The target is a bacterial DUF4738 domain-containing protein. Its binding site is a set of strands and neighbouring loops that mixes acidic and hydrophobic side chains.

Target sequence: MKISTCLCLLGFLACLSCKSDAKSGEAERTDLHVVAKPDMQDKSSERMPISDVTTRFRFRGKPCEAQVFRTPDETLPRVKDEEGNEYVDNRITLRITSEGKTLVDRSFTKDNFASVVEPRFLQHSIFEGLVYDTVTSQGVVFAASVSYPQSDLYVPIRLTLTSGGHIAMETEDLLDTYTDGGE

Starting nanobody: DVQLVESGGGLVQPGGSLRLSCAASGFTISTNTVGWFRQAPGKEREFIGAIHQSLPKIFYAVSEWGRFTISRDNSKNTLYLQMNSLRPEDTAVYYCAARVLTDRETGETKDYWGQGTLVTVSS

Modelled complex:
């Protein structure tokens, strides 16, 4: 009789039914009695860790909370680098709540940025990250990154969520050096 | 008063290395976007790379990937540019720049530039 204790990952006694199906020791049971996942994952592909980040901020005097959840999504097209290594692309969900109400609940993949990222760069990239950035007069700003896998070569994207729930996107640009027309 | 002061430029031989510094005052580099640009004689200013204020990594212009490394020392409020395998085409004035948050409630920002430091790559 085996008991899974993966609740540092899983955490409980598996046993009994949660053992779902018995295995000796907990060494390989991840566990529990669940549908066998390993045969649905391509172990030769690299995956980013799951990330679940909550950020609290204020917008127009109201407390808000953004939850950003990144996970590899096996249904997305794989990305290959020049050496032939394969990478699983990510899906990132953004949920913003304020005072118990959900203001935004959106799912993104790299294809959501096709209007602001050059097509060949996008094809060779994964959707690496989405983070809370700041609040502006136009809305709440998040920064996204679409990146060649395991690389410092990426495109930063600014996402602005307006009060009407509209999302505007643009590439981040530090060359905004306008002289105020004061010539 | 926000100020950016570059230093470390000079004459270097092709294939050499050079490290530029940008001392910042009036704001904190760890919470603002900061980066490096250059302008060669007769050319437009060219983006090299930057550390984003909230993303956990540095982004580089595609053409500079691999030879240049951006880093910072938050205790000294200083940004660095390490340049390796220098070529005559890297001869330019190098500028540090920052996008500084000026109003936390509205999120308004302003861009600031240093005066630049000259790098000459020549035998």
């Amino acid at each position: 009789m085996k008991i899974s204790t993966c609740l540092c990952l899983l955490g409980f006694l598996a046993c009994l039914s949660c053992k779902s199906d018995a295995k000796s020791g907990e060494a390989e049971r991840t566990d529990l009695h669940v549908v066998a996942k390993p045969d649905m994952q391509d172990k030769s592909s690299e995956r980013m860790p799951i990330s679940d980040v909550t950020t609290r901020f204020r917008f127009r005097g109201k407390p808000c909370e953004a939850q950003v959840f990144r996970t590899p999504d096996e249904t997305l097209p794989r990305v290959k680098d020049e050496e032939g290594n394969e990478y699983v692309d990510n899906r990132i969900t953004l949920r913003i709540t304020s005072e118990g109400k959900t203001l935004v609940d959106r799912s993104f993949t790299k294809d959501n940025f096709a209007s602001v990222v050059e097509p060949r760069f996008l094809q060779h990239s994964i959707f690496e990250g989405l983070v809370y950035d700041t609040v502006t007069s136009q809305g709440v700003v998040f920064a996204a990154s679409v990146s060649y896998p395991q690389s410092d070569l990426y495109v930063p994207i600014r996402l602005t969520l307006t009060s009407g729930g509209h999302i505007a996107m643009e590439t981040e640009d530090l060359l905004d050096t306008y002289t105020d027309g004061g010539e | 008063d926000v100020q950016l002061v570059e230093s470390g430029g000079g004459l270097v031989q092709p294939g050499g290395s050079l490290r530029l510094s940008c001392a910042a005052s009036g704001f904190t580099i760890s919470t603002n976007t900061v980066g490096w640009f250059r302008q060669a004689p007769g050319k437009e200013r060219e983006f090299i790379g930057a550390i984003h204020q909230s993303l956990p990594k540095i982004f580089y212009a595609v053409s500079e990937w691999g030879r240049f490394t951006i880093s910072r020392d938050n205790s000294k409020n200083t940004l660095y540019l390490q340049m390796n395998s220098l070529r005559p085409e890297d001869t330019a004035v190098y500028y540090c720049a920052a996008r500084v948050l000026t109003d936390r409630e509205t999120g308004e920002t302003k861009d600031y530039w240093g005066q630049g430091t000259l790098v000459t790559v020549s035998s």

All structures and outcomes here come from comparing computer predictions, and none is measured. Numbering runs sequentially along each chain rather than following an antibody scheme. Every mutation is made in the binder, on the best design so far, called the template.

Problem 1. In CDR2, Q53 hydrogen-bonds to target D133, and S54 rests against it. Does Q53N with S54Y weaken or strengthen the association?

Solution. It weakens the predicted association, so the template stays. The variant cannot be placed reliably, though a shorter amide or a bulky ring may fit poorly beside D133.

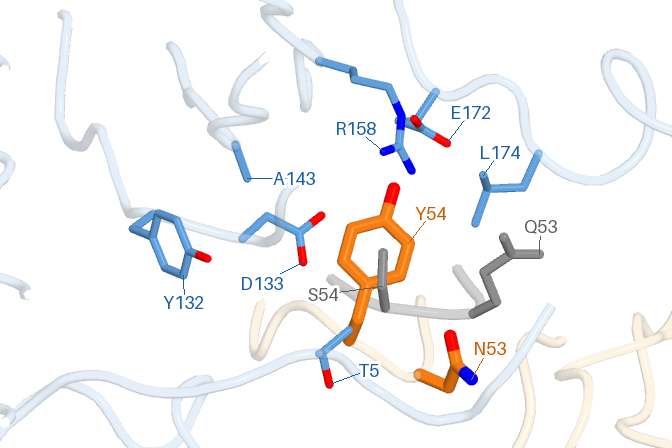
Q53N and S54Y near target Y132, D133 and A143, with old side chains gray, new ones orange and target residues blue. These views use one predicted model apiece and draw its polar contacts as dashes; a bond that most other predictions lack is treated as absent in the text.

Problem 2. In CDR3, R104 grazes target V135, while E108 has no steady contact. Can you check whether R104K with E108V makes a stronger partner?

Solution. No, an about equivalent one is predicted, and the template stays. The pose is uncertain, but neither original residue had much contact to lose.

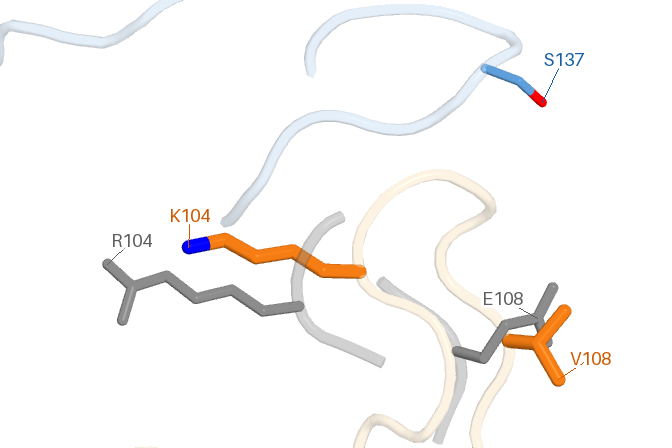
R104K and E108V near target S137.

Problem 3. F59 in CDR2 lies against target Y154 and P156, while G107 in CDR3 pairs backbones with target V135. Would you expect F59D with G107Y to loosen the hold?

Solution. Yes, the modelled hold loosens, and both are dropped. Without a dependable pose, lost packing at 59 and crowding at 107 remain guesses.

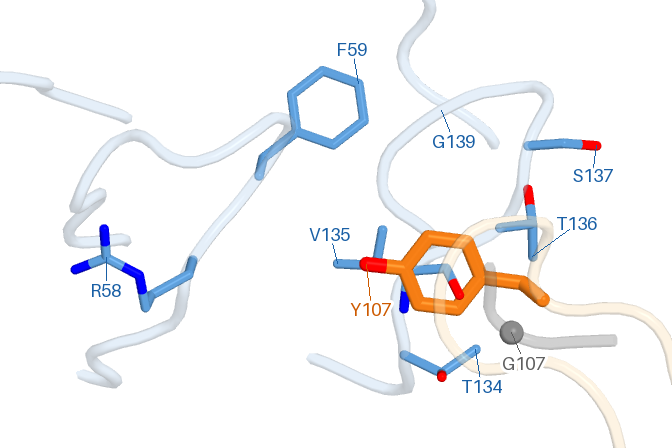
G107Y laid onto the template's pose, near target T134, V135 and T136.

Problem 4. R99 in CDR3 forms a salt bridge with target E172 and touches D173 and L174, close to the target's positive R158. G107 bonds to target V135. Does R99N with G107N push affinity up or down?

Solution. Down, by prediction, so neither is kept. No trustworthy pose emerges to explain why.

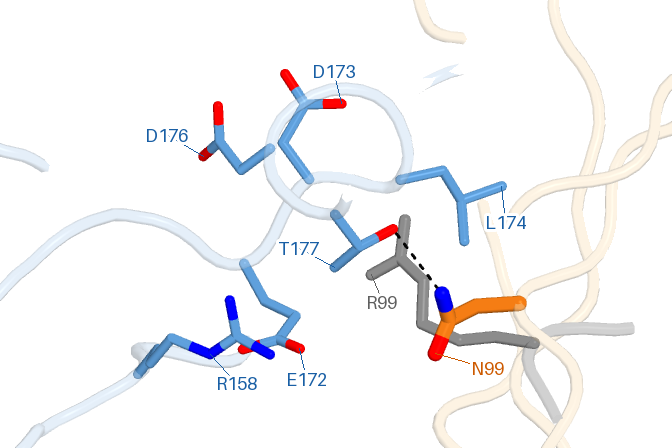
R99N near target R158, E172 and L174.

Problem 5. S54 touches target D133, and T106 makes backbone hydrogen bonds with target T136 and S137. Where does S54A with T106L land relative to the template?

Solution. Above it in predicted binding, and both carry forward. A54 still touches D133, while L106 only brushes its neighbours. Binder E105 gains a backbone bond to target S137 as G107 loses its bond to V135. Either the small alanine or the rearranged loop could be responsible.

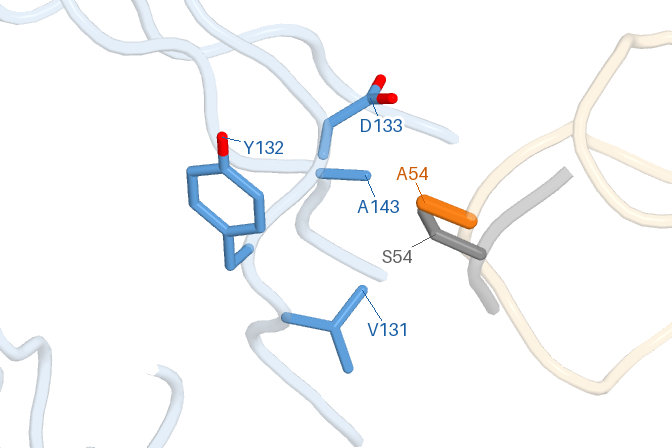
S54A near target V131, D133 and A143.

Problem 6. Q53 hydrogen-bonds to target D133, and I58 in CDR2 skims target D152 and Y154. Should we prioritize Q53R with I58P?

Solution. Yes, predicted binding rises, and both join the template. R53 forms a salt bridge with D133, P58 stays peripheral, and G107 regains its backbone bond, although binder L55 and R99 shed some contacts. Charge pairing plausibly helps, and proline may also stiffen the loop.

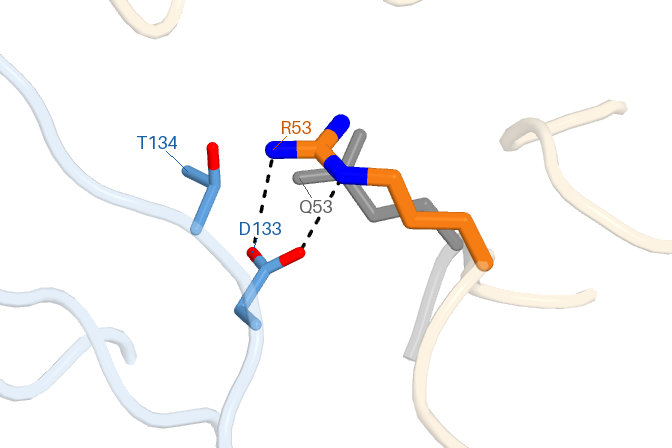
Q53R beside target D133 and T134.

Problem 7. R53 now pairs with target D133, and G107 with target V135. Does R53H with G107Y weaken or strengthen the association?

Solution. It weakens in the model, and the template stands. Both new residues hydrogen-bond to D133, and Y107 lies against target T134, T136, V141 and R158. These additions may not repay the lost salt bridge and backbone bond.

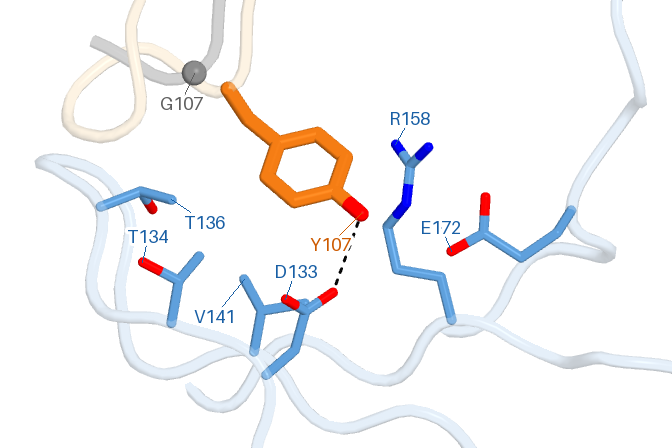
G107Y near target D133, T134, V141 and R158, with the template laid onto the new pose.

Problem 8. K57 in CDR2 forms a salt bridge with target E128 and hydrogen bonds with S147, S151 and Y154. D111 in CDR3 sits near the target's like-charged D176. Does K57W with D111K give the target a stronger partner?

Solution. No, a far weaker one is predicted, and both are discarded. The pose shifts, W57 retains only its Y154 contacts, and K111 hardly reaches the target. Losing the lysine's polar network probably outweighs any relief from repulsion.

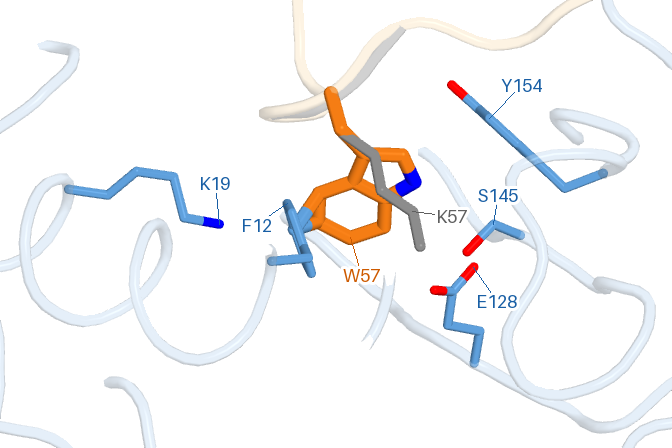
K57W near target E128, S145 and Y154, with the template laid onto the new pose.

Problem 9. L55 in CDR2 nestles against target A143, Y154 and P156, while R99 now leans on target L175. Would you expect L55F with R99Y to loosen the hold?

Solution. Yes, the computed hold loosens greatly, so the template stays. F55 trades Y154 and P156 for target V131, A144 and S145, while Y99 meets target L174, T177 and Y178. The rings find new neighbours but may fit less well.

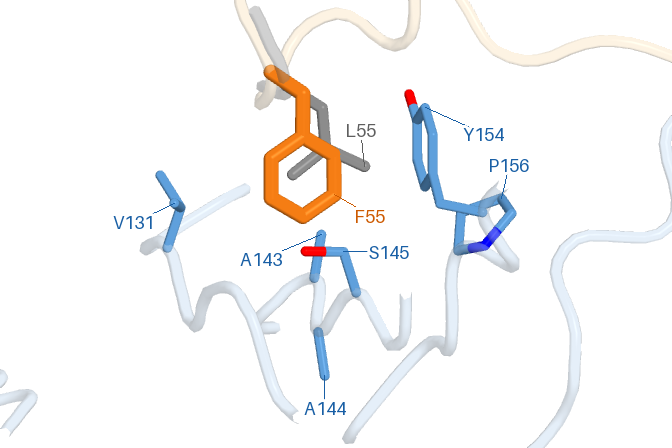
L55F among target V131, A143, Y154 and P156.

Problem 10. Return to R53, paired with target D133, and G107, bonded to target V135. In your opinion, does R53Y with G107A move affinity up or down?

Solution. Far down, by prediction, and neither is kept. The pose is unresolved, but tyrosine cannot form the salt bridge, and even a methyl group may hinder the backbone at 107.

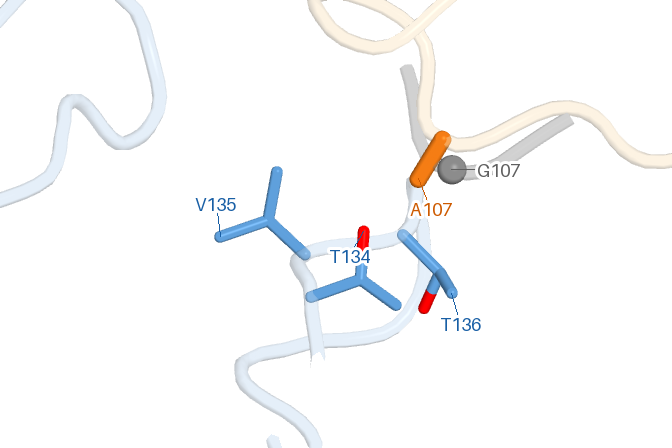
G107A laid onto the template's pose, beside target T134, V135 and T136.

Problem 11. L55 touches target A143, Y154 and P156, and the backbone of R104 bonds to target T134. Where does L55F with R104S land?

Solution. Below the template in predicted binding, so both are dropped. S104 preserves the backbone bond, but F55 again loses P156, and binder A54 leaves target D133. The repeat suggests that leucine suits this patch better, although L55F is never tested alone.

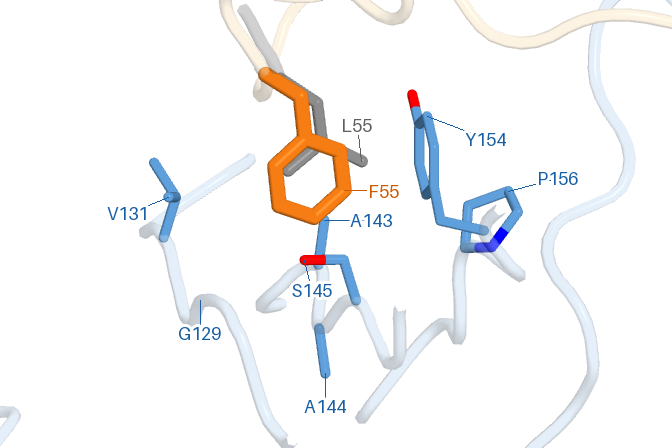
L55F near target A143, A144, S145 and P156.

Problem 12. R104 bonds to target T134, and D111 lies near target D176. Should R104Y with D111Y be a priority?

Solution. No, predicted binding falls sharply, and the template remains. Y111 reaches target Y178, but Y104 loses the backbone bond and binder R99 leaves target L175. Two large rings may distort CDR3.

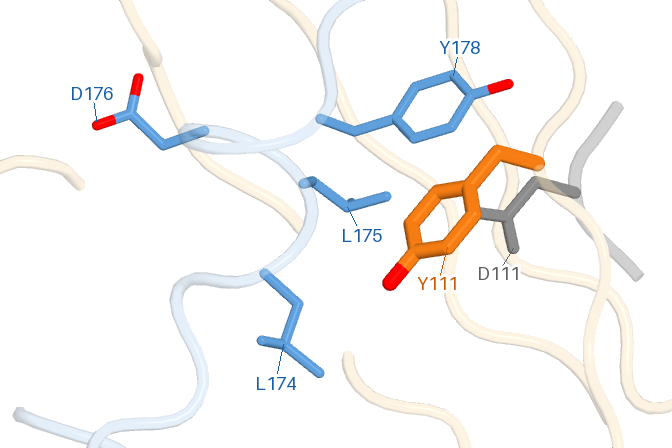
D111Y near target L175, D176 and Y178.

Problem 13. R53 pairs with target D133, while P58 lightly touches target D152 and Y154. Does R53H with P58H weaken or strengthen the association?

Solution. It weakens the modelled association, and neither carries forward. H58 stays peripheral, H53 replaces the salt bridge with a hydrogen bond, and G107 loses its backbone bond. Mostly neutral histidine again seems a poorer match for aspartate.

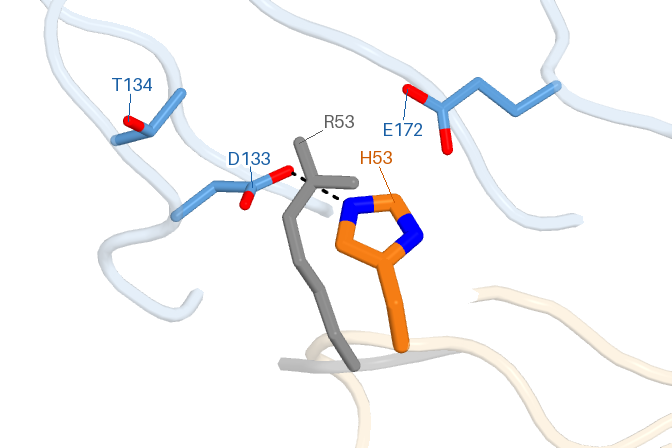
R53H near target D133, T134 and E172.

Problem 14. F59 rests on target Y154, P156 and L174, and A98 in CDR3 just reaches target L175. Can you tell whether F59I with A98Y makes a stronger partner?

Solution. A much weaker one is predicted, so the template stays. Both positions keep their neighbours, while binder H52 and G107 lose hydrogen bonds to target E172 and V135. The contacts do not readily explain so large a drop.

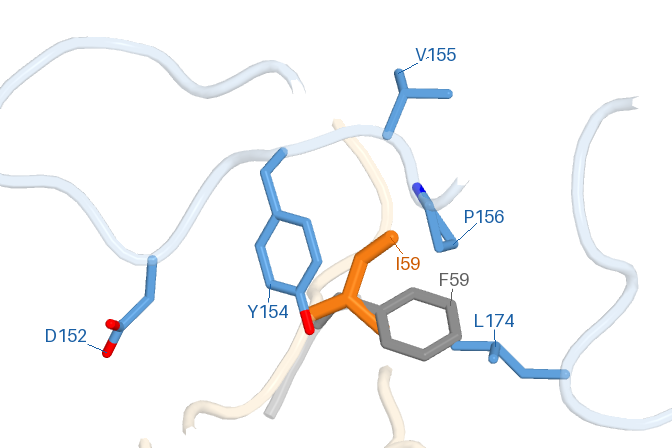
F59I against target Y154, P156 and L174.

Problem 15. R99 leans on target L175, and R104 bonds to target T134. Would you expect R99F with R104N to loosen the hold?

Solution. No, the predicted hold is about unchanged, and the template is retained. F99 settles on target L174, while N104 makes no lasting contact. Neither arginine appears essential, though opposing effects could cancel.

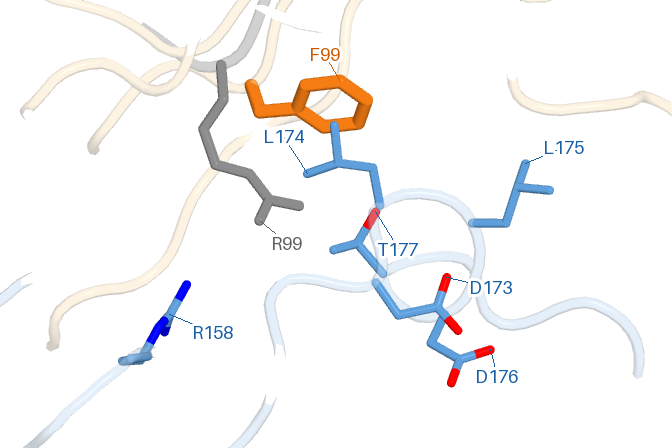
R99F near target L174, L175 and D176.

Problem 16. F59 contacts target Y154, P156 and L174, while L106 grazes target V135, T136 and S137. Does F59K with L106T push affinity up or down?

Solution. Up, by prediction, and both are kept. K59 preserves the packing and adds a hydrogen bond to the Y154 backbone, while the restored T106 makes only light contact. Lysine may suit this spot by combining a long hydrocarbon stem with a polar tip, but its effect is not isolated.

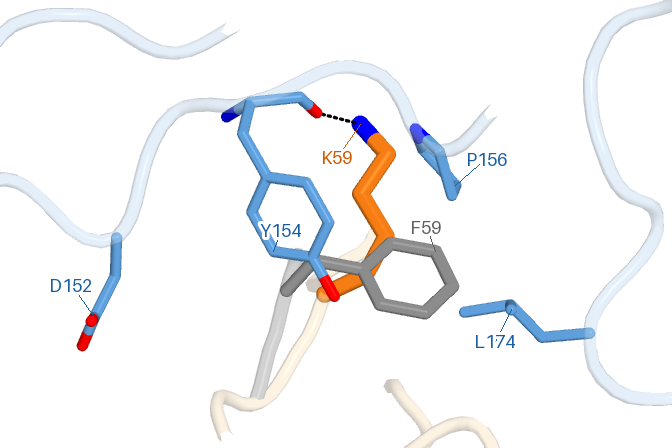
F59K near target D152, Y154, P156 and L174.

The best design carries Q53R, S54A, I58P and F59K. It has a confidently modelled interface and is predicted to bind far better than the start.

Final sequence: DVQLVESGGGLVQPGGSLRLSCAASGFTISTNTVGWFRQAPGKEREFIGAIHRALPKPKYAVSEWGRFTISRDNSKNTLYLQMNSLRPEDTAVYYCAARVLTDRETGETKDYWGQGTLVTVSS

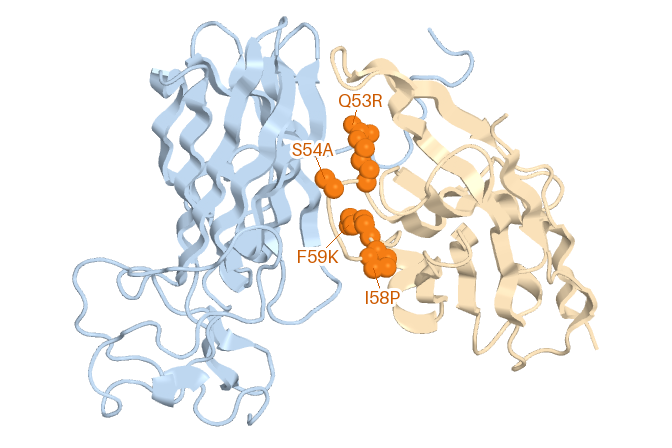
The final complex, with the target pale blue, the binder pale orange and side chains that differ from the start as orange spheres.

So what does this target want? Since the mutations come in pairs, preferences at single positions are inferences. The predictions favor a CDR2 that meets the target's acids with positive charge: R53 for D133 and K57 for E128. They also favor small A54, leucine at 55 against target A143 and P156, proline at 58, and lysine at 59 along target Y154.

Around this core, binder T33, F37, A50 and H52 cover target L174 and L175, W65 covers target L153, and glycine at 107 pairs backbones with target V135. Binder positions 99 and 104 tolerate some change. The predictions disfavor removing the charge at 53 or 57, replacing G107, and most additions of aromatic bulk, even when the new ring touches more of the target.